Engineer: A tryptophan in an acidic loop marks this site on a DUF4258 domain-containing protein from Acrocarpospora. The binder is an antibody Fv.

Target: MSYRAELHSFASAQMKGLPFEAIQALAARTAELIEEPWDAVAVYPDDPSFRRTVFGEFGVVSFHLDDKAEVILIYGVWAG

Starting design: VH: QVQLVQSGAEVKKPGASVKVSCKASGYTFTNYGMHWVRQAPGQGLEWIGKILPLSGTAHFNQKFEDRATLTVDRSTSTVYMELSSLRSEDTAVYYCAKTGKGYLDYWGQGTTVTVSS VL: DIQMTQSPSSLSASVGDRVTITCRTSGNAGNDLAWYQQKPGKAPKLLIYNANILADAVPSRFSGSGSGTDYTLTISSLQPEDFATYYCQHGSDNSLTFGGGTKVEIK

Backbone model:
Amino acid sequence: MSYRAELHSFASAQMKGLPFEAIQALAARTAELIEEPWDAVAVYPDDPSFRRTVFGEFGVVSFHLDDKAEVILIYGVWAG
Amino acid sequence: QVQLVQSGAEVKKPGASVKVSCKASGYTFTNYGMHWVRQAPGQGLEWIGKILPLSGTAHFNQKFEDRATLTVDRSTSTVYMELSSLRSEDTAVYYCAKTGKGYLDYWGQGTTVTVSS
Amino acid sequence: DIQMTQSPSSLSASVGDRVTITCRTSGNAGNDLAWYQQKPGKAPKLLIYNANILADAVPSRFSGSGSGTDYTLTISSLQPEDFATYYCQHGSDNSLTFGGGTKVEIK
Repeated sequence: MSYRAELHSFASAQMKGLPFEAIQALAARTAELIEEPWDAVAVYPDDPSFRRTVFGEFGVVSFHLDDKAEVILIYGVWAG
Repeated sequence: QVQLVQSGAEVKKPGASVKVSCKASGYTFTNYGMHWVRQAPGQGLEWIGKILPLSGTAHFNQKFEDRATLTVDRSTSTVYMELSSLRSEDTAVYYCAKTGKGYLDYWGQGTTVTVSS
Repeated sequence: DIQMTQSPSSLSASVGDRVTITCRTSGNAGNDLAWYQQKPGKAPKLLIYNANILADAVPSRFSGSGSGTDYTLTISSLQPEDFATYYCQHGSDNSLTFGGGTKVEIK
């Protein structure tokens, strides 16, 4: 069974301000995370289900892993 | 049962290329990354890179980026690792290994590659 | 990339001894740390994942502990079949690193 990605409304709003190349990079990184969701840096030492990773050279995506449901919930997108 | 079966031993001369196969069975091939790790005689484990079989995207240890190629054949559940411009220091056992949740849970039997004049 | 410093590089021990091997990471590994056992001529075998979870069919004398940058593999009572080389491993952001290994030899 493979993970699926979901967008929180905050992340959707943050994406509206991104150039097309950044959206493409985010989509590409999300596709990789669906195959390997744990391949990102843990945000909190005591709760490794919250992770963040870079997408391309554009910014950082933050997400929550629900291993039981196999869901990646993207809740933050920050471009530099 | 998860099984990773690699192609047989290779003897090569310096400057040649080698292509090692890794055939997967017993799991959904496109759900998990496939990693390549080598071990020179008497040395530790060295990560070469990985391929994500669904997308075909590959990532490499910078040391190998200019000489290594990873490809996938989804119809046969097989990953290929090619290393070009071989040197004697590339003599090693080459392993494929399937990722789990951030770890390599199943390993192939290893393929010995010997590079000698 | 997070770099891994494993110590000791080798040790000699007797059957029944408690053996401790450490792995220090250059940055917070987030408990994404695995331990592998390798016997001569064989592929590595996963022992511990997520710093402290035993893999299937691994004897309970093996345990993992640690967090942040400091991780430990412990063998509570060394058995003859435990003479092997042990590796720690971390990976994130499309990169993966092994420790240098610890060879456990019979005394």

Analyst: Every structure and binding verdict here comes from computation, not experiment. Numbering is sequential along each chain. Binder residues carry VH or VL; unlabelled residues, like that tryptophan, W38, are the target's.

Engineer: Does VH N31→G/L54→K strengthen the predicted hold? VH N31 grazes M1, S2 and E35; VH L54 packs and backbone-bonds with E35.

Analyst: Yes, predicted binding strengthens, making this the parent sequence. VH K54 keeps both contacts, though VH H35 loses its hydrogen bond to E36. Positive charge may suit this acidic patch, but neither mutation is isolated.

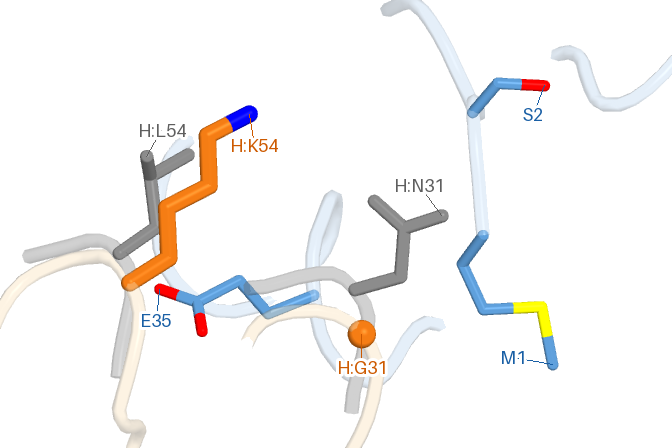
VH N31→G/L54→K near M1, S2 and E35, with old side chains gray, new ones orange and target residues blue. Only one of the repeated predictions is pictured each time, with dashes for its possible hydrogen bonds; the text goes by what most predictions agree on, which may be fewer bonds.

Engineer: Which way does VH K50→I/L52→W/G102→V move binding? VH K50 salt-bridges E36 and D39, VH L52 lies against E32, E35 and E36, and VH G102 brushes W38.

Analyst: Sharply downward in the prediction, with no reliable placement. Lost charge pairing and added bulk are both plausible causes.

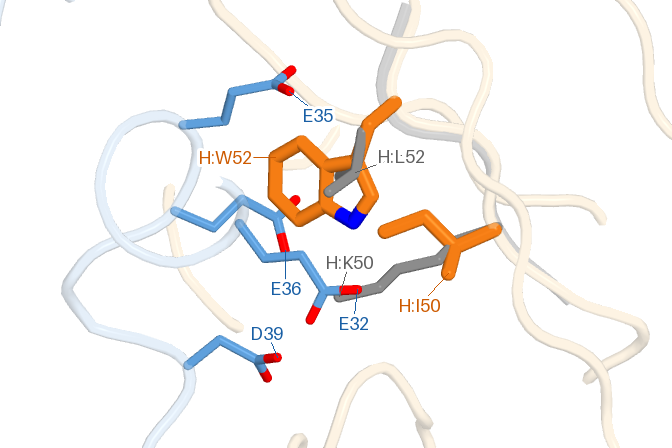
VH L52→W/K50→I laid onto the parent's pose, beside E32, E35, E36 and D39.

Engineer: Any penalty from VH P53→H/VL N94→K? VH P53 skims E35; VL N94 hydrogen-bonds to E32 and, through its backbone, D39.

Analyst: Yes, a large predicted penalty. The mutant finds no dependable pose, so contacts cannot explain it.

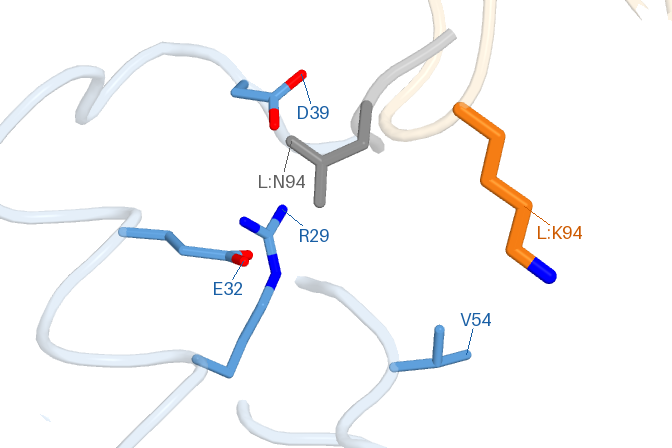
VL N94→K with R29, E32, D39 and V54.

Engineer: VL L33→I/N94→S: keep or toss? VL L33 has no steady contact; VL N94 bonds to E32 and D39.

Analyst: Toss; modelled binding worsens. VL S94 bonds to D39 but not E32, and VL D93 loses its backbone-to-backbone bond with D39. Serine may be too short.

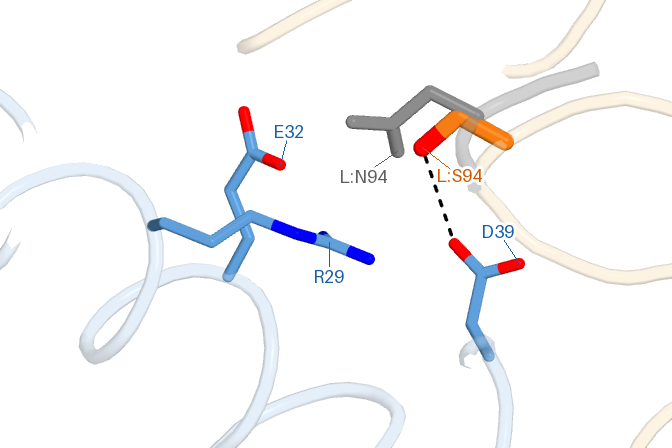
VL N94→S with R29, E32 and D39.

Engineer: Does VL S92→E/N94→K tighten the hold? VL S92 rests on A40, and VL N94 still bridges E32 and D39.

Analyst: No, predicted binding weakens. VL E92 packs against V41, while VL K94 sits against the similarly charged R29. It loses the E32 bond without forming a replacement, which may be the cost.

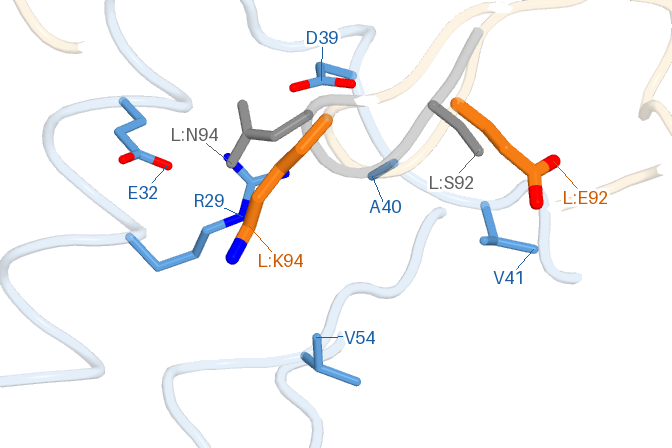
VL N94→K/S92→E with R29, E32, D39, A40 and V41.

Engineer: What direction for VH T57→V/VL N94→R? VH T57 only grazes E32, which VL N94 hydrogen-bonds.

Analyst: Upward: computed binding improves, and this becomes the parent sequence. VH V57 packs against E32. VL R94 also neighbours R29, but keeps the D39 backbone bond and hydrogen-bonds to T53 and the V54 backbone. Those bonds, which lysine does not make, may offset the repulsion, though valine could share the credit.

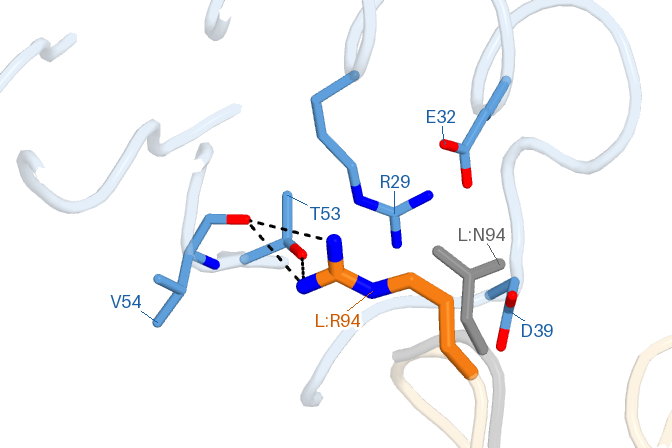
VL N94→R with R29, E32, D39, T53 and V54.

Engineer: Any cost to VH V57→T/K101→L/VL D93→S? VH V57 contacts E32. VH K101 lies on W38 and pairs with D67. VL D93 pairs with R29 and contacts D39, A40, V41 and T53.

Analyst: Yes, a heavy predicted cost, and no trustworthy pose. Removing charged partners from both chains probably matters.

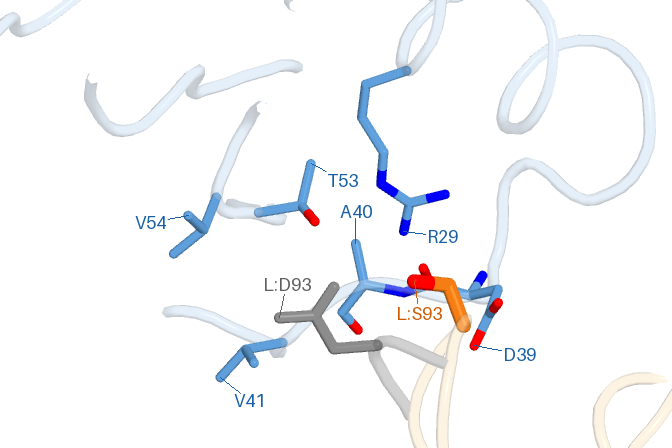
VL D93→S laid onto the parent's pose, near R29, D39 and T53.

Engineer: Keep or toss VH K101→I/VL G30→F/D32→Y? VH K101 holds W38 and D67, VL G30 skims A42 and P45, and VL D32 salt-bridges R51.

Analyst: Toss; predicted binding is far worse. The binder docks differently, with VH I101 on Y44 and P45, VL F30 around W78, and VL Y32 on R52 and V60. The lost salt bridges likely help set the original orientation.

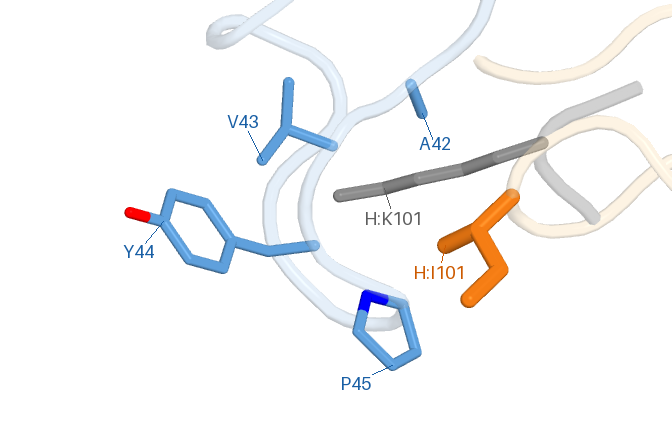
VH K101→I, with the old binder laid onto the new pose, near Y44 and P45.

Engineer: Does VH G31→M/G100→L/VL N28→G strengthen binding? VH G31 brushes M1 and E35, VH G100 brushes W38, and VL N28 packs against P45.

Analyst: No, it weakens in the model. VH M31 reaches M1, but VH L100 and VL G28 hold no steady contact. Releasing P45 may contribute.

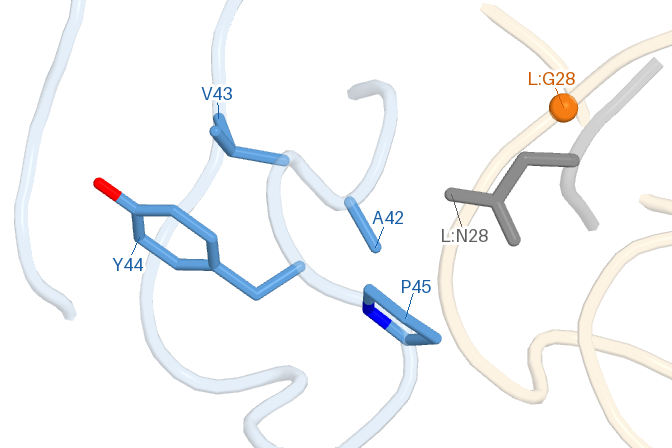
VL N28→G beside A42, V43, Y44 and P45.

Engineer: Which direction for VH V57→K/G100→W? VH V57 sits against E32, and VH G100 just meets W38.

Analyst: Downward: predicted binding deteriorates. VH K57 packs against E32 without a salt bridge, and VH W100 finds no stable partner. Perhaps that loop needs glycine's flexibility.

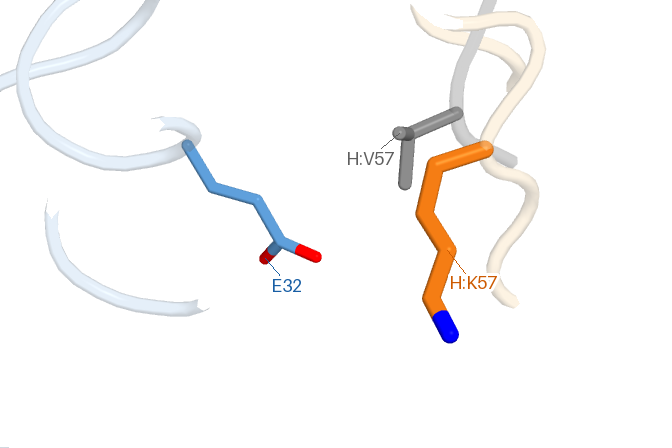
VH V57→K beside E32.

Engineer: Any penalty from VH G33→A/P53→T/VL S92→G? VH G33 backbone-bonds to E36, VH P53 grazes E35, and VL S92 grazes D39, A40 and V41.

Analyst: None; it's a predicted bonus, and the new parent sequence. All three new residues touch only lightly. VL D93 trades its D39, A40 and V41 contacts for a bond to the V54 backbone. The loops may settle better, but contacts don't clearly explain the gain.

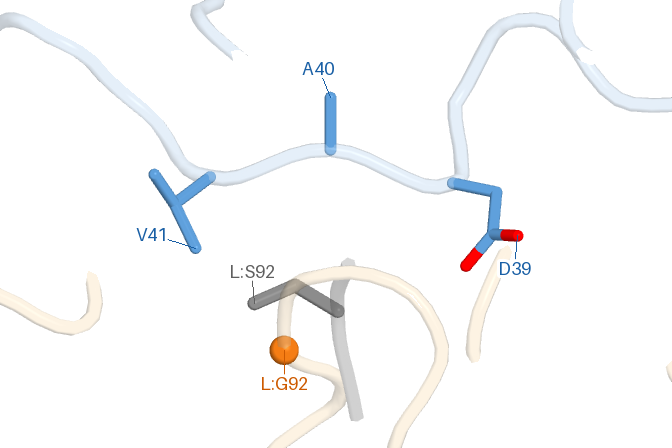
VL S92→G beside D39, A40 and V41.

Engineer: VH G102→R/VL G30→Q: keep or toss? VH G102 skims W38; VL G30 skims A42, Y44 and P45.

Analyst: Either. Predicted binding is about the same, so the parent sequence stays. VH R102 salt-bridges D39 and bonds to the W38 and A40 backbones, but approaches positive R51. VL Q30 packs against A42 and P45, while VL N28 releases them. Gains and losses seem to cancel.

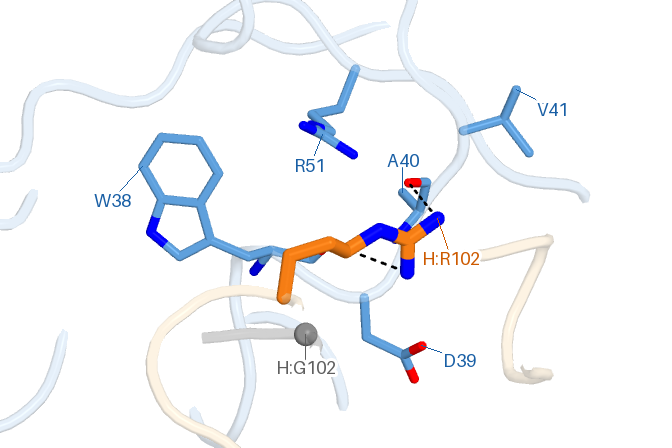
VH G102→R with W38, D39, A40 and R51.

Engineer: Does VL G30→N/D93→N improve the hold? VL G30 lightly meets A42, Y44 and P45; VL D93 salt-bridges R29 and bonds to T53 and V54.

Analyst: No, computed binding weakens. VL N30 bonds to the A42 and V43 backbones as VL N28 loses its contacts. VL N93 keeps the T53 bond but loses the R29 salt bridge, suggesting that charge matters here.

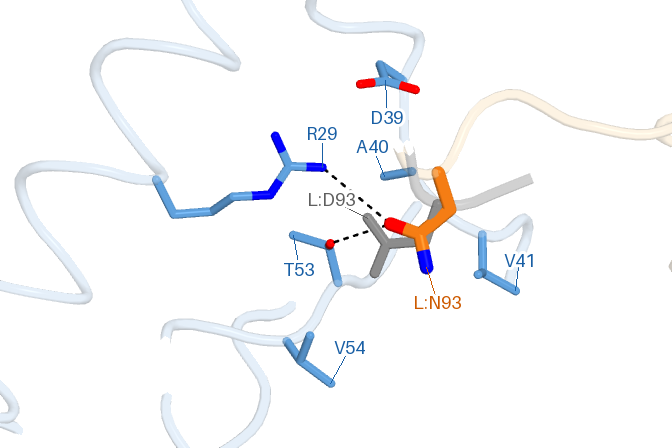
VL D93→N with R29, D39, T53 and V54.

Engineer: Up or down for VH A33→L/VL S95→E? VH A33 grazes E36, and VL S95 grazes D39.

Analyst: Steeply down, as modelled. VH L33 packs against E36, but VH L52 loses E36 and VH V57 loses E32. Leucine may crowd its neighbours, and VL E95 brings negative charge near D39.

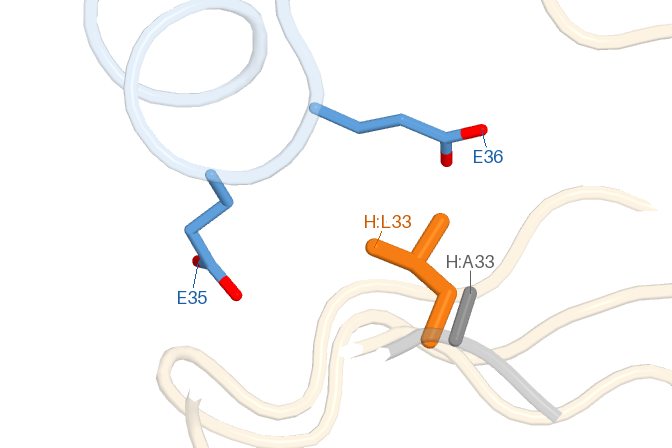
VH A33→L beside E35 and E36.

Engineer: Any penalty from VH T30→A/K50→R/G100→E? VH T30 brushes E35, VH K50 pairs with E36 and D39, and VH G100 brushes W38.

Analyst: Yes, a predicted penalty. VH R50 keeps D39, loses E36 and approaches positive R29; the other two make no steady contact. Lysine's shape apparently matters alongside its charge.

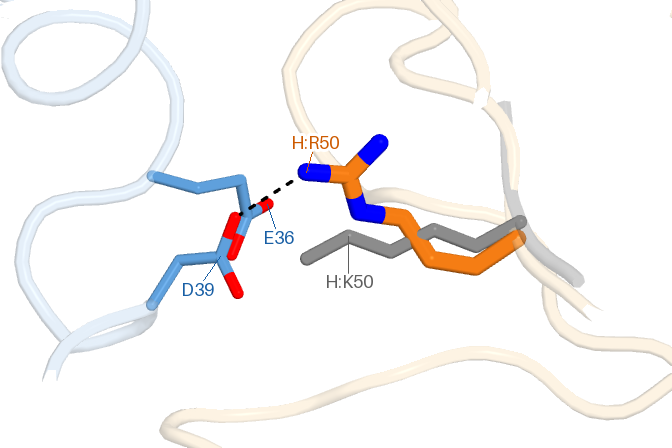
VH K50→R with E36 and D39.

Engineer: Keep or toss VH T53→I/VL N28→G/R94→A? VH T53 skims E35, VL N28 holds A42 and P45, and VL R94 contacts R29, D39, T53 and V54.

Analyst: Toss; expected binding falls a long way. VH I53 still skims E35, VL G28 loses contact, and VL A94 retains only the D39 backbone bond. Stripping those polar side chains probably costs most.

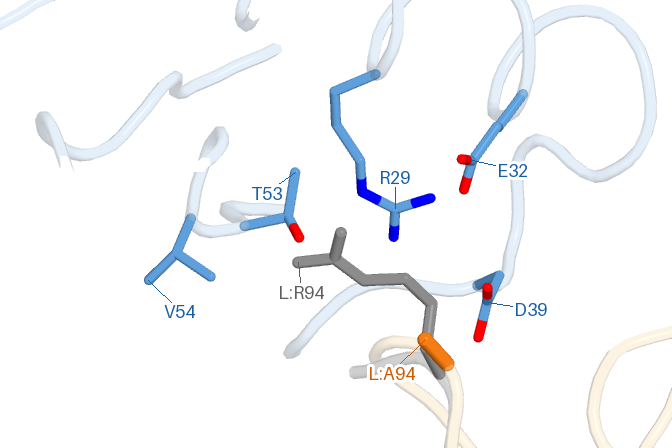
VL R94→A with R29, D39, T53 and V54.

Engineer: Does VH L52→F/VL G30→F/G92→R strengthen binding? VH L52 lies against E32, E35 and E36. VL G30 grazes A42, Y44 and P45, and VL G92 grazes D39, A40 and V41.

Analyst: No, predicted binding is much weaker. VL F30 packs against A42 and P45, and VL R92 makes only glancing contact. VH F52 loses E36, while VH K54 and VH S55 lose contacts with E35. The ring may push that loop away.

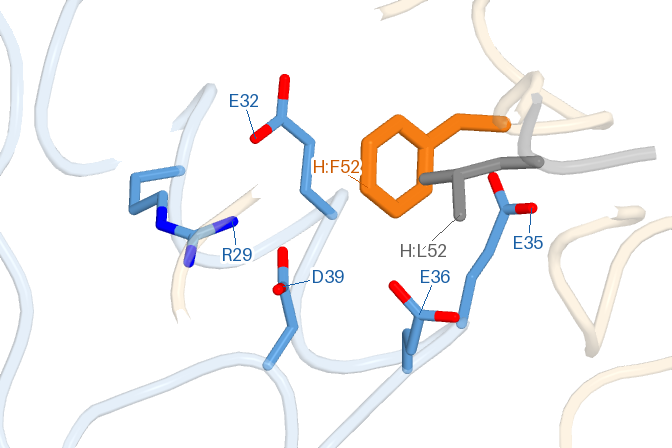
VH L52→F with E32, E35 and E36.

Engineer: Which design comes out best?

Analyst: The one carrying VH N31→G/G33→A/P53→T/L54→K/T57→V and VL S92→G/N94→R. Its predicted binding is far better than the start's, with a confidently modelled interface.

Final design: VH: QVQLVQSGAEVKKPGASVKVSCKASGYTFTGYAMHWVRQAPGQGLEWIGKILTKSGVAHFNQKFEDRATLTVDRSTSTVYMELSSLRSEDTAVYYCAKTGKGYLDYWGQGTTVTVSS VL: DIQMTQSPSSLSASVGDRVTITCRTSGNAGNDLAWYQQKPGKAPKLLIYNANILADAVPSRFSGSGSGTDYTLTISSLQPEDFATYYCQHGGDRSLTFGGGTKVEIK

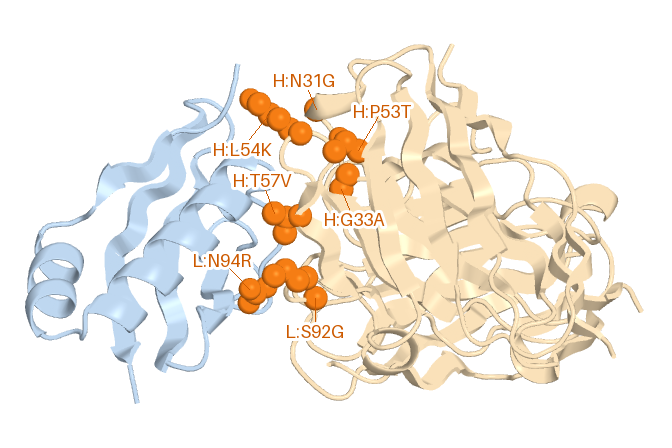
The final complex, target pale blue and binder pale orange, with side chains that differ from the start as orange spheres.

Engineer: What does this target want from a binder?

Analyst: The predictions favor well-placed charges: VH K50 for E36 and D39, VH K101 for W38 and D67, VL D32 for R51, and VL D93 for R29. Along E32 and E35, they favor compact hydrophobics at VH L52 and VH V57, with hydrogen bonds from VH S55, VH H59 and the VH K54 backbone. VL R94 supplies the reach to T53 and V54, while VL N28 and VL N31 cover A42, P45 and P48.

They favor small residues at VH 33, VH 100 and VL 92, and avoiding aromatics at VH 52, lost salt bridges and an acid at VL 95. Because every mutant combines mutations, these single-position preferences remain inferences.